Interviewer: The target is a DUF2283 domain-containing protein from Nocardia: MTGTPQHSFIGELTWDRRADAAYLAIASGEPGPRRAASTLPVENKDGELVAALDFASDGTLLGVELLDAATQLTAAMKSAAIDITDGRPAS

The starting antibody Fv, numbered sequentially along each chain, is: VH: QVQLQQSGPRLVRPSQTLSLTCAISGDSVTSSGSSWSWIRQSPSRGLEWLGRTYGDDISDNEYAVSVKSRITVNPDTSRNQFTLQLNSVTPEDTALYYCARGRDGIPPGVFDYWGQGTLVTVSS VL: QSALTQPASVSGSPGQSITISCTGTSSDPNLILFLTWYQQHPDKAPKVLLYYASRRLSGVSSRFSGSKSGNTASLTISGLQAEDQADYHCSSLINNTTFVFGGGTKLTVL

This is the structural model for those sequences.
Amino acid sequence: MTGTPQHSFIGELTWDRRADAAYLAIASGEPGPRRAASTLPVENKDGELVAALDFASDGTLLGVELLDAATQLTAAMKSAAIDITDGRPAS
Amino acid sequence: QVQLQQSGPRLVRPSQTLSLTCAISGDSVTSSGSSWSWIRQSPSRGLEWLGRTYGDDISDNEYAVSVKSRITVNPDTSRNQFTLQLNSVTPEDTALYYCARGRDGIPPGVFDYWGQGTLVTVSS
Amino acid sequence: QSALTQPASVSGSPGQSITISCTGTSSDPNLILFLTWYQQHPDKAPKVLLYYASRRLSGVSSRFSGSKSGNTASLTISGLQAEDQADYHCSSLINNTTFVFGGGTKLTVL
Repeated sequence: MTGTPQHSFIGELTWDRRADAAYLAIASGEPGPRRAASTLPVENKDGELVAALDFASDGTLLGVELLDAATQLTAAMKSAAIDITDGRPAS
Repeated sequence: QVQLQQSGPRLVRPSQTLSLTCAISGDSVTSSGSSWSWIRQSPSRGLEWLGRTYGDDISDNEYAVSVKSRITVNPDTSRNQFTLQLNSVTPEDTALYYCARGRDGIPPGVFDYWGQGTLVTVSS
Repeated sequence: QSALTQPASVSGSPGQSITISCTGTSSDPNLILFLTWYQQHPDKAPKVLLYYASRRLSGVSSRFSGSKSGNTASLTISGLQAEDQADYHCSSLINNTTFVFGGGTKLTVL
């Protein structure tokens, strides 16, 4: 059975290698940018910041910050990620 | 490599408008995930963020409360640049002015590329 | 007054460790979490050292480390070198909209 991917709400995945940080954006289905109004940190058992969740002013999820990206990204994610270390590639 | 190149006059008289331009190479002023800021530095106040544009919709611009009534930051997509206009300047606006790229989303609150700086003197 | 307070100056001798503090006065719970450290040499623009209080950018020496406790972030420079003589600034993002900088700390290497 083939059809529309279940992941149509997954937006861009970007990776800044200098920061060792990645951003998995959630597509809104609406044109235009949404801005984070709040950010919720995610810490591991040792109190280290390993991720964060960004929410829009309406409370919807904007995306996920991954702060140990070289370790946290799967091979498929690394292959698909847009490298923004030195700026976005020309479209 | 992203580079920011500033231009504009270095001497401005009180009550006039200070205007500076920041030309961008290696990135786009409308690039998603980036924002474009003006920051100034003086001996008395240190570094001071003035405002930013996201490049496409100026209604989303954000400005520091201290200058909000006098500042405009305008993106120019056709020239891949953005400008600062600061109206009604006084000697208190004498400072070294920088443009900078900020990251929206990751890592937040980081200015990773800066222009070379422009020392603007406000004097009669 | 900035929402972030730094000492005006700090000094140390080559090979020592020194610490520069940055203390928040805002009620924003993320103020110290989102803290960025910059190094600025004379006549140069600031350069990022650490973000999220403690995370180093690639190419930044491991002699630079950051920590946080309560309302205070700390930048520690170990094995102090002459080229570390510079101004150091902390900054953060308040309410996801407003950037603030500390007053800056002048580090003198004796």

Designer: Every structure and outcome here reflects a model's prediction of the interface, not a laboratory measurement.

Interviewer: The first trial is VL L33T, in CDR-L1. What happens?

Designer: The design is predicted to bind more tightly. Leucine rests against target P41 and L49, while the smaller, more polar threonine touches only P41. The contacts don't explain the gain, but the replacement is carried forward.

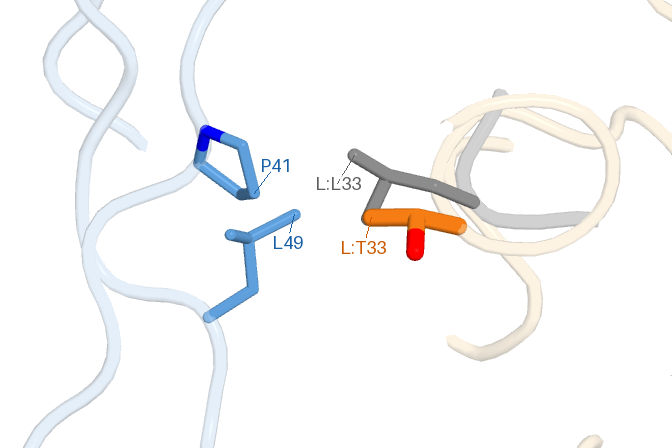
VL L33T near target P41 and L49, with the old side chain gray, the new one orange and target residues blue. The close-ups each come from a single predicted structure, whose polar contacts are dashed; the text goes by what most predictions agree on, which may be fewer bonds.

Interviewer: What about VH P108N + VL Y52W + VL S58E, in CDR-H3 and CDR-L2?

Designer: Predicted binding is weaker than for the best design so far, so they are dropped. VL W52 still lies against target L49 and L67 but loses tyrosine's hydrogen bond to E65, and VH N108 largely gives up proline's contact with that glutamate. VL E58 keeps serine's contacts with target R18. Disruption around target E65 may matter, though no replacement is isolated.

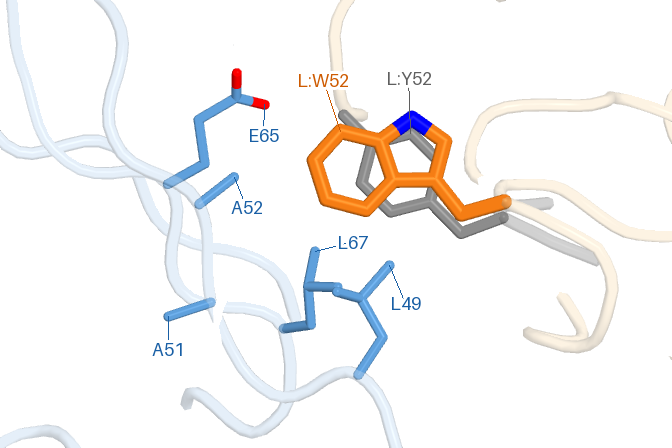
VL Y52W with target L49, A52, E65 and L67.

Interviewer: And VH I106V, in CDR-H3?

Designer: Predicted binding is essentially unchanged. Valine, one carbon smaller, reaches the same target residues: A21, A22, Y23 and E65. Isoleucine stays.

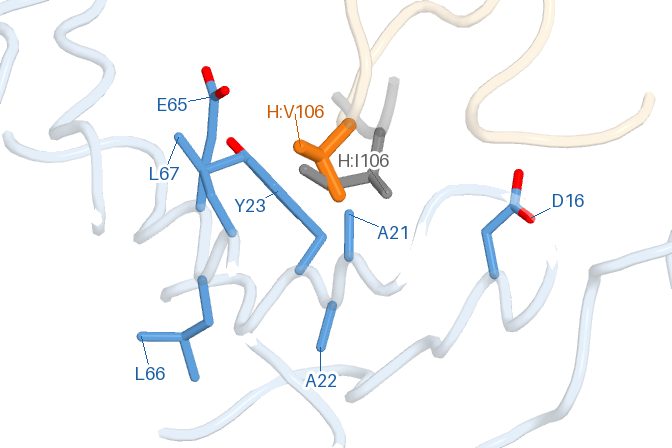
VH I106V with target A21, A22, Y23 and E65.

Interviewer: How does VH P107A fare, one position along?

Designer: It is predicted to bind more tightly and is kept. Proline's contact with target A19 gives way to a backbone hydrogen bond with E65. Alanine has the backbone NH that proline lacks, which plausibly explains the gain. Other contacts shift too: VH D104 gains a salt bridge to target R35, while VH D112 loses one to R18.

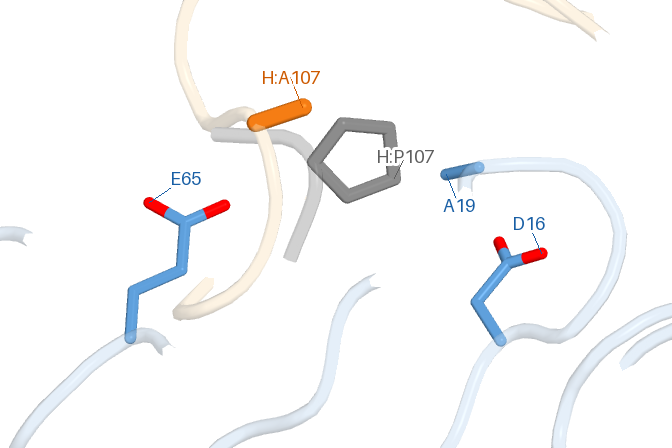
VH P107A with target D16, A19 and E65.

Interviewer: What comes of VH G33D + VH Y54F + VL R55K, in CDR-H1, H2 and L2?

Designer: Tighter binding is predicted, and all three join the best design so far. Where glycine only grazes target R88, VH D33 forms a salt bridge with it and also touches I84, as VH R103 now does. VH F54 stays against target R35. VL K55 keeps target L67 but loses a hydrogen bond to the A19 backbone. The new charge pair is an appealing explanation, but the credit can't be divided.

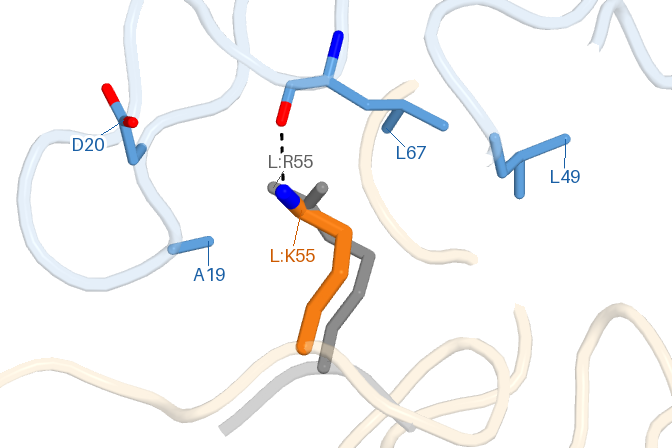
VL R55K with target A19, D20, L49 and L67.

Interviewer: What does VH D104E do in CDR-H3?

Designer: It makes little difference to predicted binding and isn't kept. The longer glutamate loses the salt bridge to target R35 and finds no stable partner, suggesting that this bridge is dispensable.

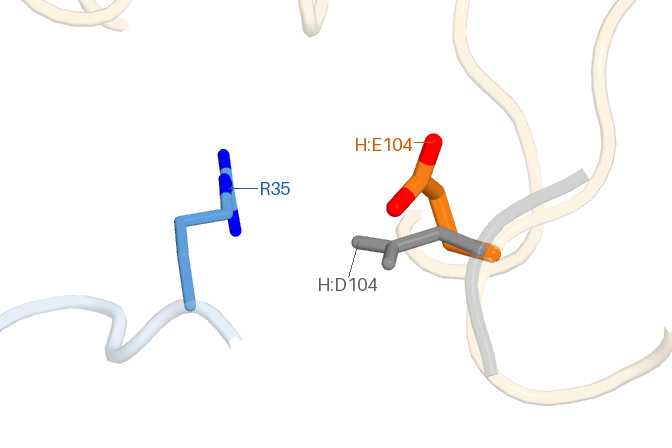
VH D104E with target R35.

Interviewer: Take VH D27E + VH D112I + VL Y51M, in CDR-H1, CDR-H3 and the framework.

Designer: The design is predicted to bind about as tightly, so none is adopted. VH E27 loosens a contact with target G87. VH I112 removes a negative charge near target D16 and leans on R18. VL M51 still touches target A19 but loses the hydrogen bond to its backbone. These effects may cancel, or each may be small.

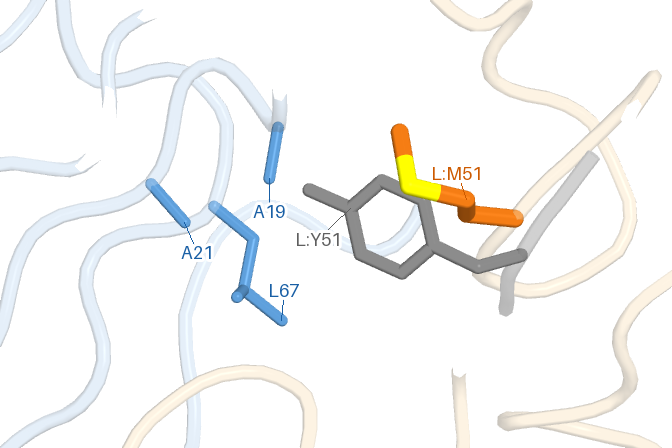
VL Y51M with target A19, A21 and L67.

Interviewer: And VL Y51I alone?

Designer: Predicted affinity holds level, and tyrosine stays. Isoleucine also touches target A19 without the hydrogen bond, while VL K55 gains a salt bridge to target D20. Tyrosine's hydroxyl seems replaceable.

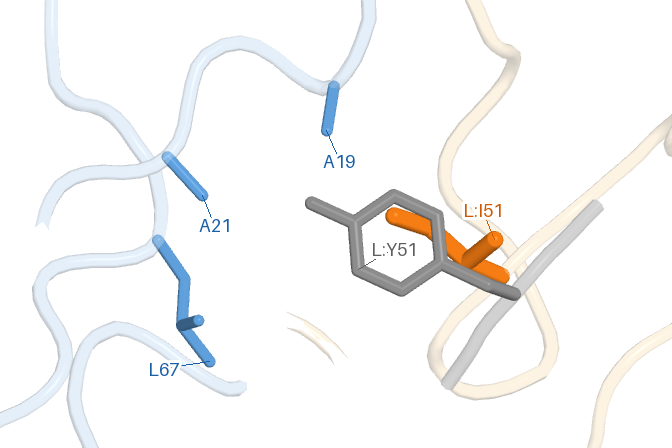
VL Y51I with target A19, A21 and L67.

Interviewer: What happens with VH R103G + VH D104E + VL K55R?

Designer: That combination is predicted to bind more weakly and is set aside. Glycine removes the CDR-H3 arginine's salt bridge to target D16, along with its packing and hydrogen bond at I84. VH E104 again loses target R35, while VL R55 adds hydrogen bonds to the target backbone at A19 and D20. Since VH D104E alone is neutral, suspicion falls on the other two, particularly the lost arginine.

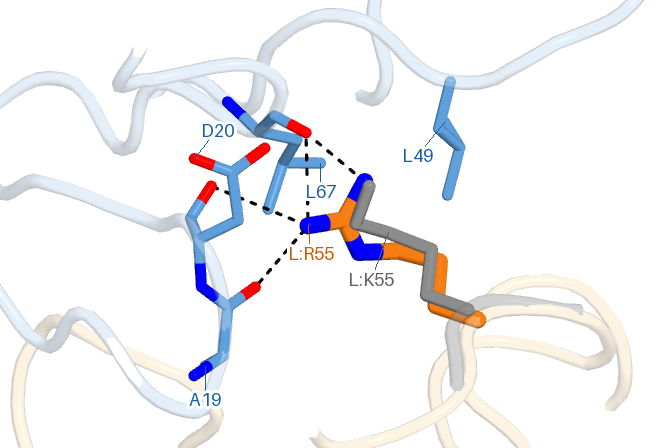
VL K55R with target A19, D20, L49 and L67.

Interviewer: How about VH D104W + VH I106L + VL Y52M?

Designer: Modelled binding weakens, so the best design so far stands. VH I106 nestles against target W15, D16, A21, A22 and Y23, whereas leucine only brushes A36 and D54. VH W104 trades the bridge to target R35 for contact with D16 and A19, and VL M52 loses target E65. CDR-H3 appears displaced, perhaps by tryptophan's bulk or leucine's different branching.

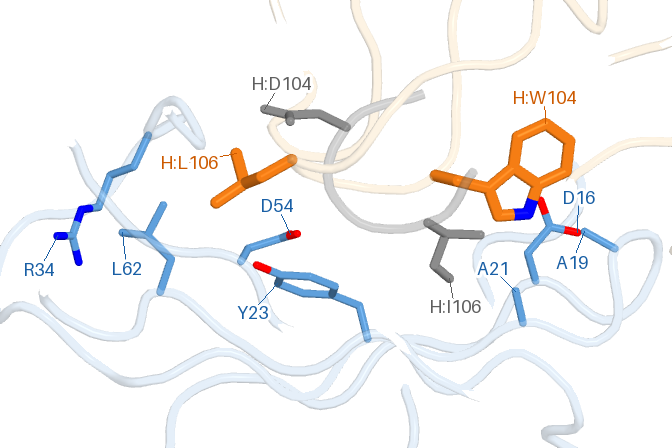
VH I106L and VH D104W, with the old binder laid onto the new pose, near target D16, A19, A21, Y23 and D54.

Interviewer: And VH D60E + VH R103K + VL S58A?

Designer: No real change in binding is predicted, and none is retained. In CDR-H2, VH E60 loses the salt bridge to target R35. VH K103 lets go of target I84 but keeps the bridge to D16, so positive charge may be what counts there. VL A58 preserves the hydrogen bond with target R18, which runs between backbones and needs no serine hydroxyl.

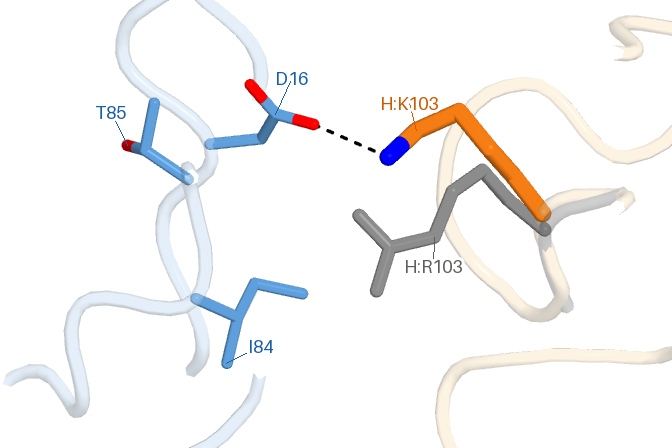
VH R103K with target D16, I84 and T85.

Interviewer: What of VL N95G, in CDR-L3?

Designer: Expected affinity is much the same. Both residues merely skim target A37, so there seems little to lose. Asparagine remains.

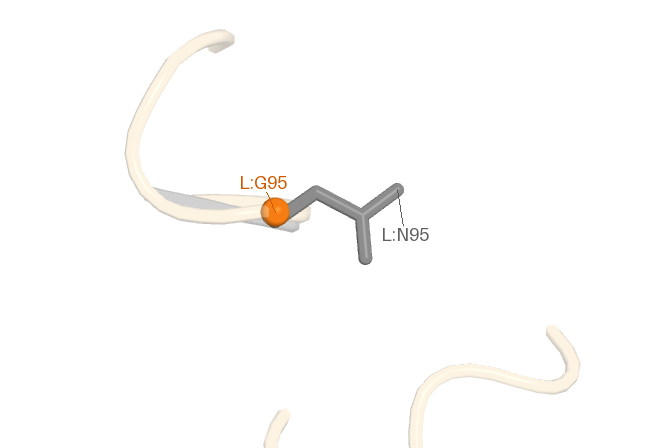
VL N95G, with no target residue close enough to draw.

Interviewer: What does VH D112Y give?

Designer: Similar predicted binding, so aspartate stays. Tyrosine removes the like charge near target D16 but hardly reaches D16 or A19. Together with the isoleucine trial, this suggests the apparent repulsion costs little.

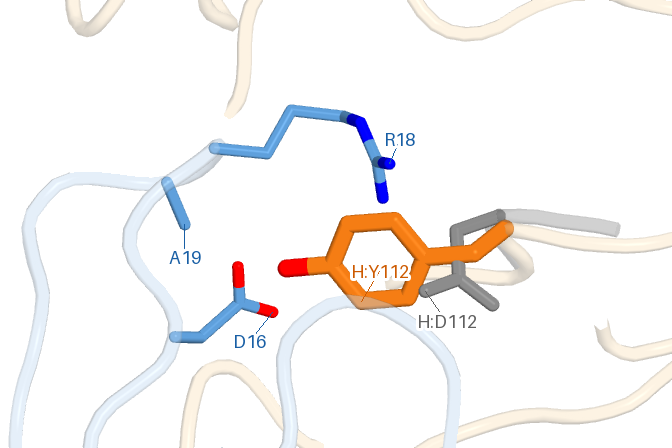
VH D112Y with target D16, R18 and A19.

Interviewer: How does VH S34Y + VL K55R + VL N96F turn out?

Designer: It is predicted to bind more weakly and is discarded. In CDR-H1, VH Y34 hydrogen-bonds to the target I84 backbone, where serine has no lasting contact, but VH R103 loses its own bond there. VL R55 adds a bond to the target L49 backbone. In CDR-L3, VL F96 spreads over target A36 through T39 but cannot make asparagine's hydrogen bond to T39. The lost bonds may matter, as may the return of arginine; the trial doesn't separate them.

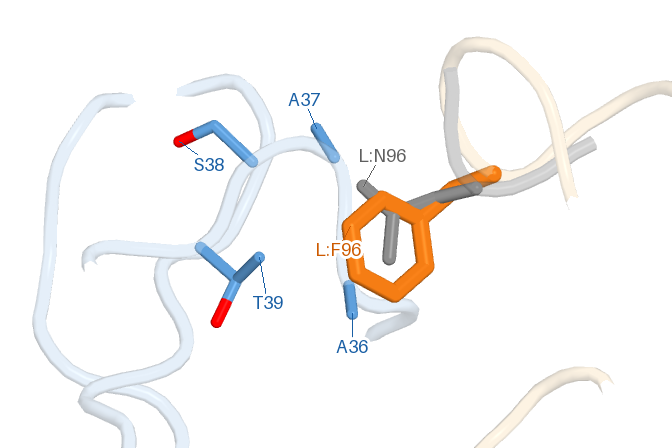
VL N96F with target A36, A37, S38 and T39.

Interviewer: And VL Y51V, in the framework?

Designer: Computed binding is comparable, and valine isn't taken up. It loses tyrosine's contacts with target A19, and neighbouring VL Y52 loses target E65, while VH R101 gains hydrogen bonds to the target backbone at T85 and D86. That cautions against blaming earlier setbacks solely on the VL Y52 hydrogen bond.

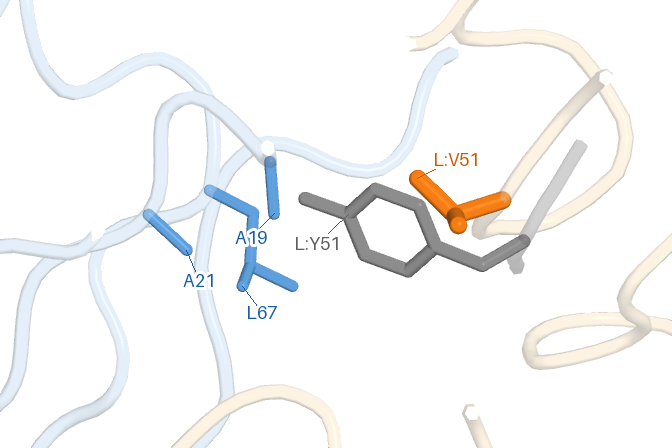
VL Y51V with target A19, A21 and L67.

Interviewer: What about VH S31T, in CDR-H1?

Designer: The binding prediction scarcely moves. Either residue only grazes target R88, so the added methyl finds no evident use. Serine is retained.

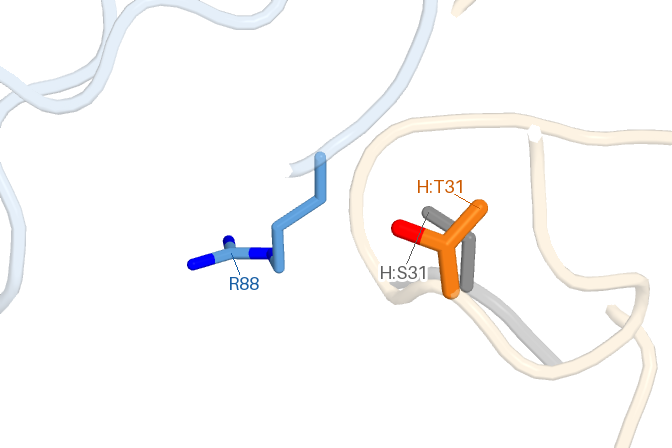
VH S31T with target R88.

Interviewer: What follows from VH S32Q + VH A107Y + VL N30H, in CDR-H1, H3 and L1?

Designer: Predicted binding roughly matches the best design so far, which stays. VH Q32 gains a hydrogen bond to target E12 and fuller contact with R88. VH Y107 adds contacts with target D16 and A19 while keeping its backbone bond to E65, consistent with the backbone mattering more than small size. However, VL H30 swaps a hydrogen bond to target T39 for contact with P41, and VH D60 loses its bridge to target R35. Gains and losses may balance.

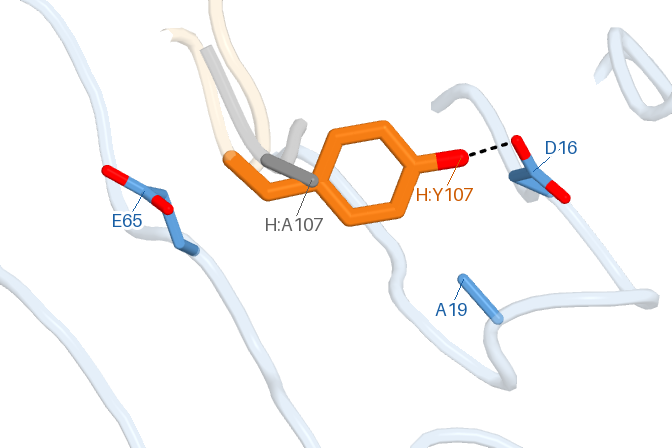
VH A107Y with target D16, A19 and E65.

Interviewer: Which design is best overall?

Designer: The one carrying VH G33D + VH Y54F + VH P107A + VL L33T + VL R55K. It is predicted to bind far more tightly than the start, with a confidently modelled interface.

Its sequence is: VH: QVQLQQSGPRLVRPSQTLSLTCAISGDSVTSSDSSWSWIRQSPSRGLEWLGRTFGDDISDNEYAVSVKSRITVNPDTSRNQFTLQLNSVTPEDTALYYCARGRDGIAPGVFDYWGQGTLVTVSS VL: QSALTQPASVSGSPGQSITISCTGTSSDPNLITFLTWYQQHPDKAPKVLLYYASKRLSGVSSRFSGSKSGNTASLTISGLQAEDQADYHCSSLINNTTFVFGGGTKLTVL

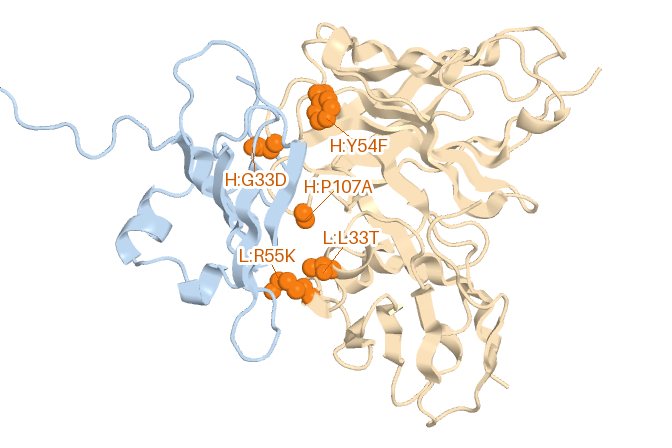
The whole final complex, with the target pale blue, the binder pale orange and side chains that differ from the start as orange spheres.

Interviewer: So what does this target want from a binder?

Designer: In CDR-H3, the predictions favor a beta-branched hydrophobe, isoleucine or valine, at VH 106 against target A21 to Y23, a backbone NH at VH 107 for target E65, and a positive side chain at VH 103 for target D16. They also favor threonine over leucine at VL 33, beside target P41.

Like the charge at VH 103, several preferences rest only on combined replacements: aspartate at VH 33 facing target R88, tyrosine at VL 52 over target L49 and L67, lysine at VL 55 beside that same L67, and asparagine at VL 96 for target T39. An aromatic ring at VH 54 covers target R35 with or without its hydroxyl. VH 31, VH 112, VL 51 and VL 95 tolerate the replacements tried without benefiting.

The predictions argue against proline at VH 107, and against combinations that strip the charge from VH 103, pull VH 106 off its patch, or put larger aromatic groups at VL 52 or VL 96.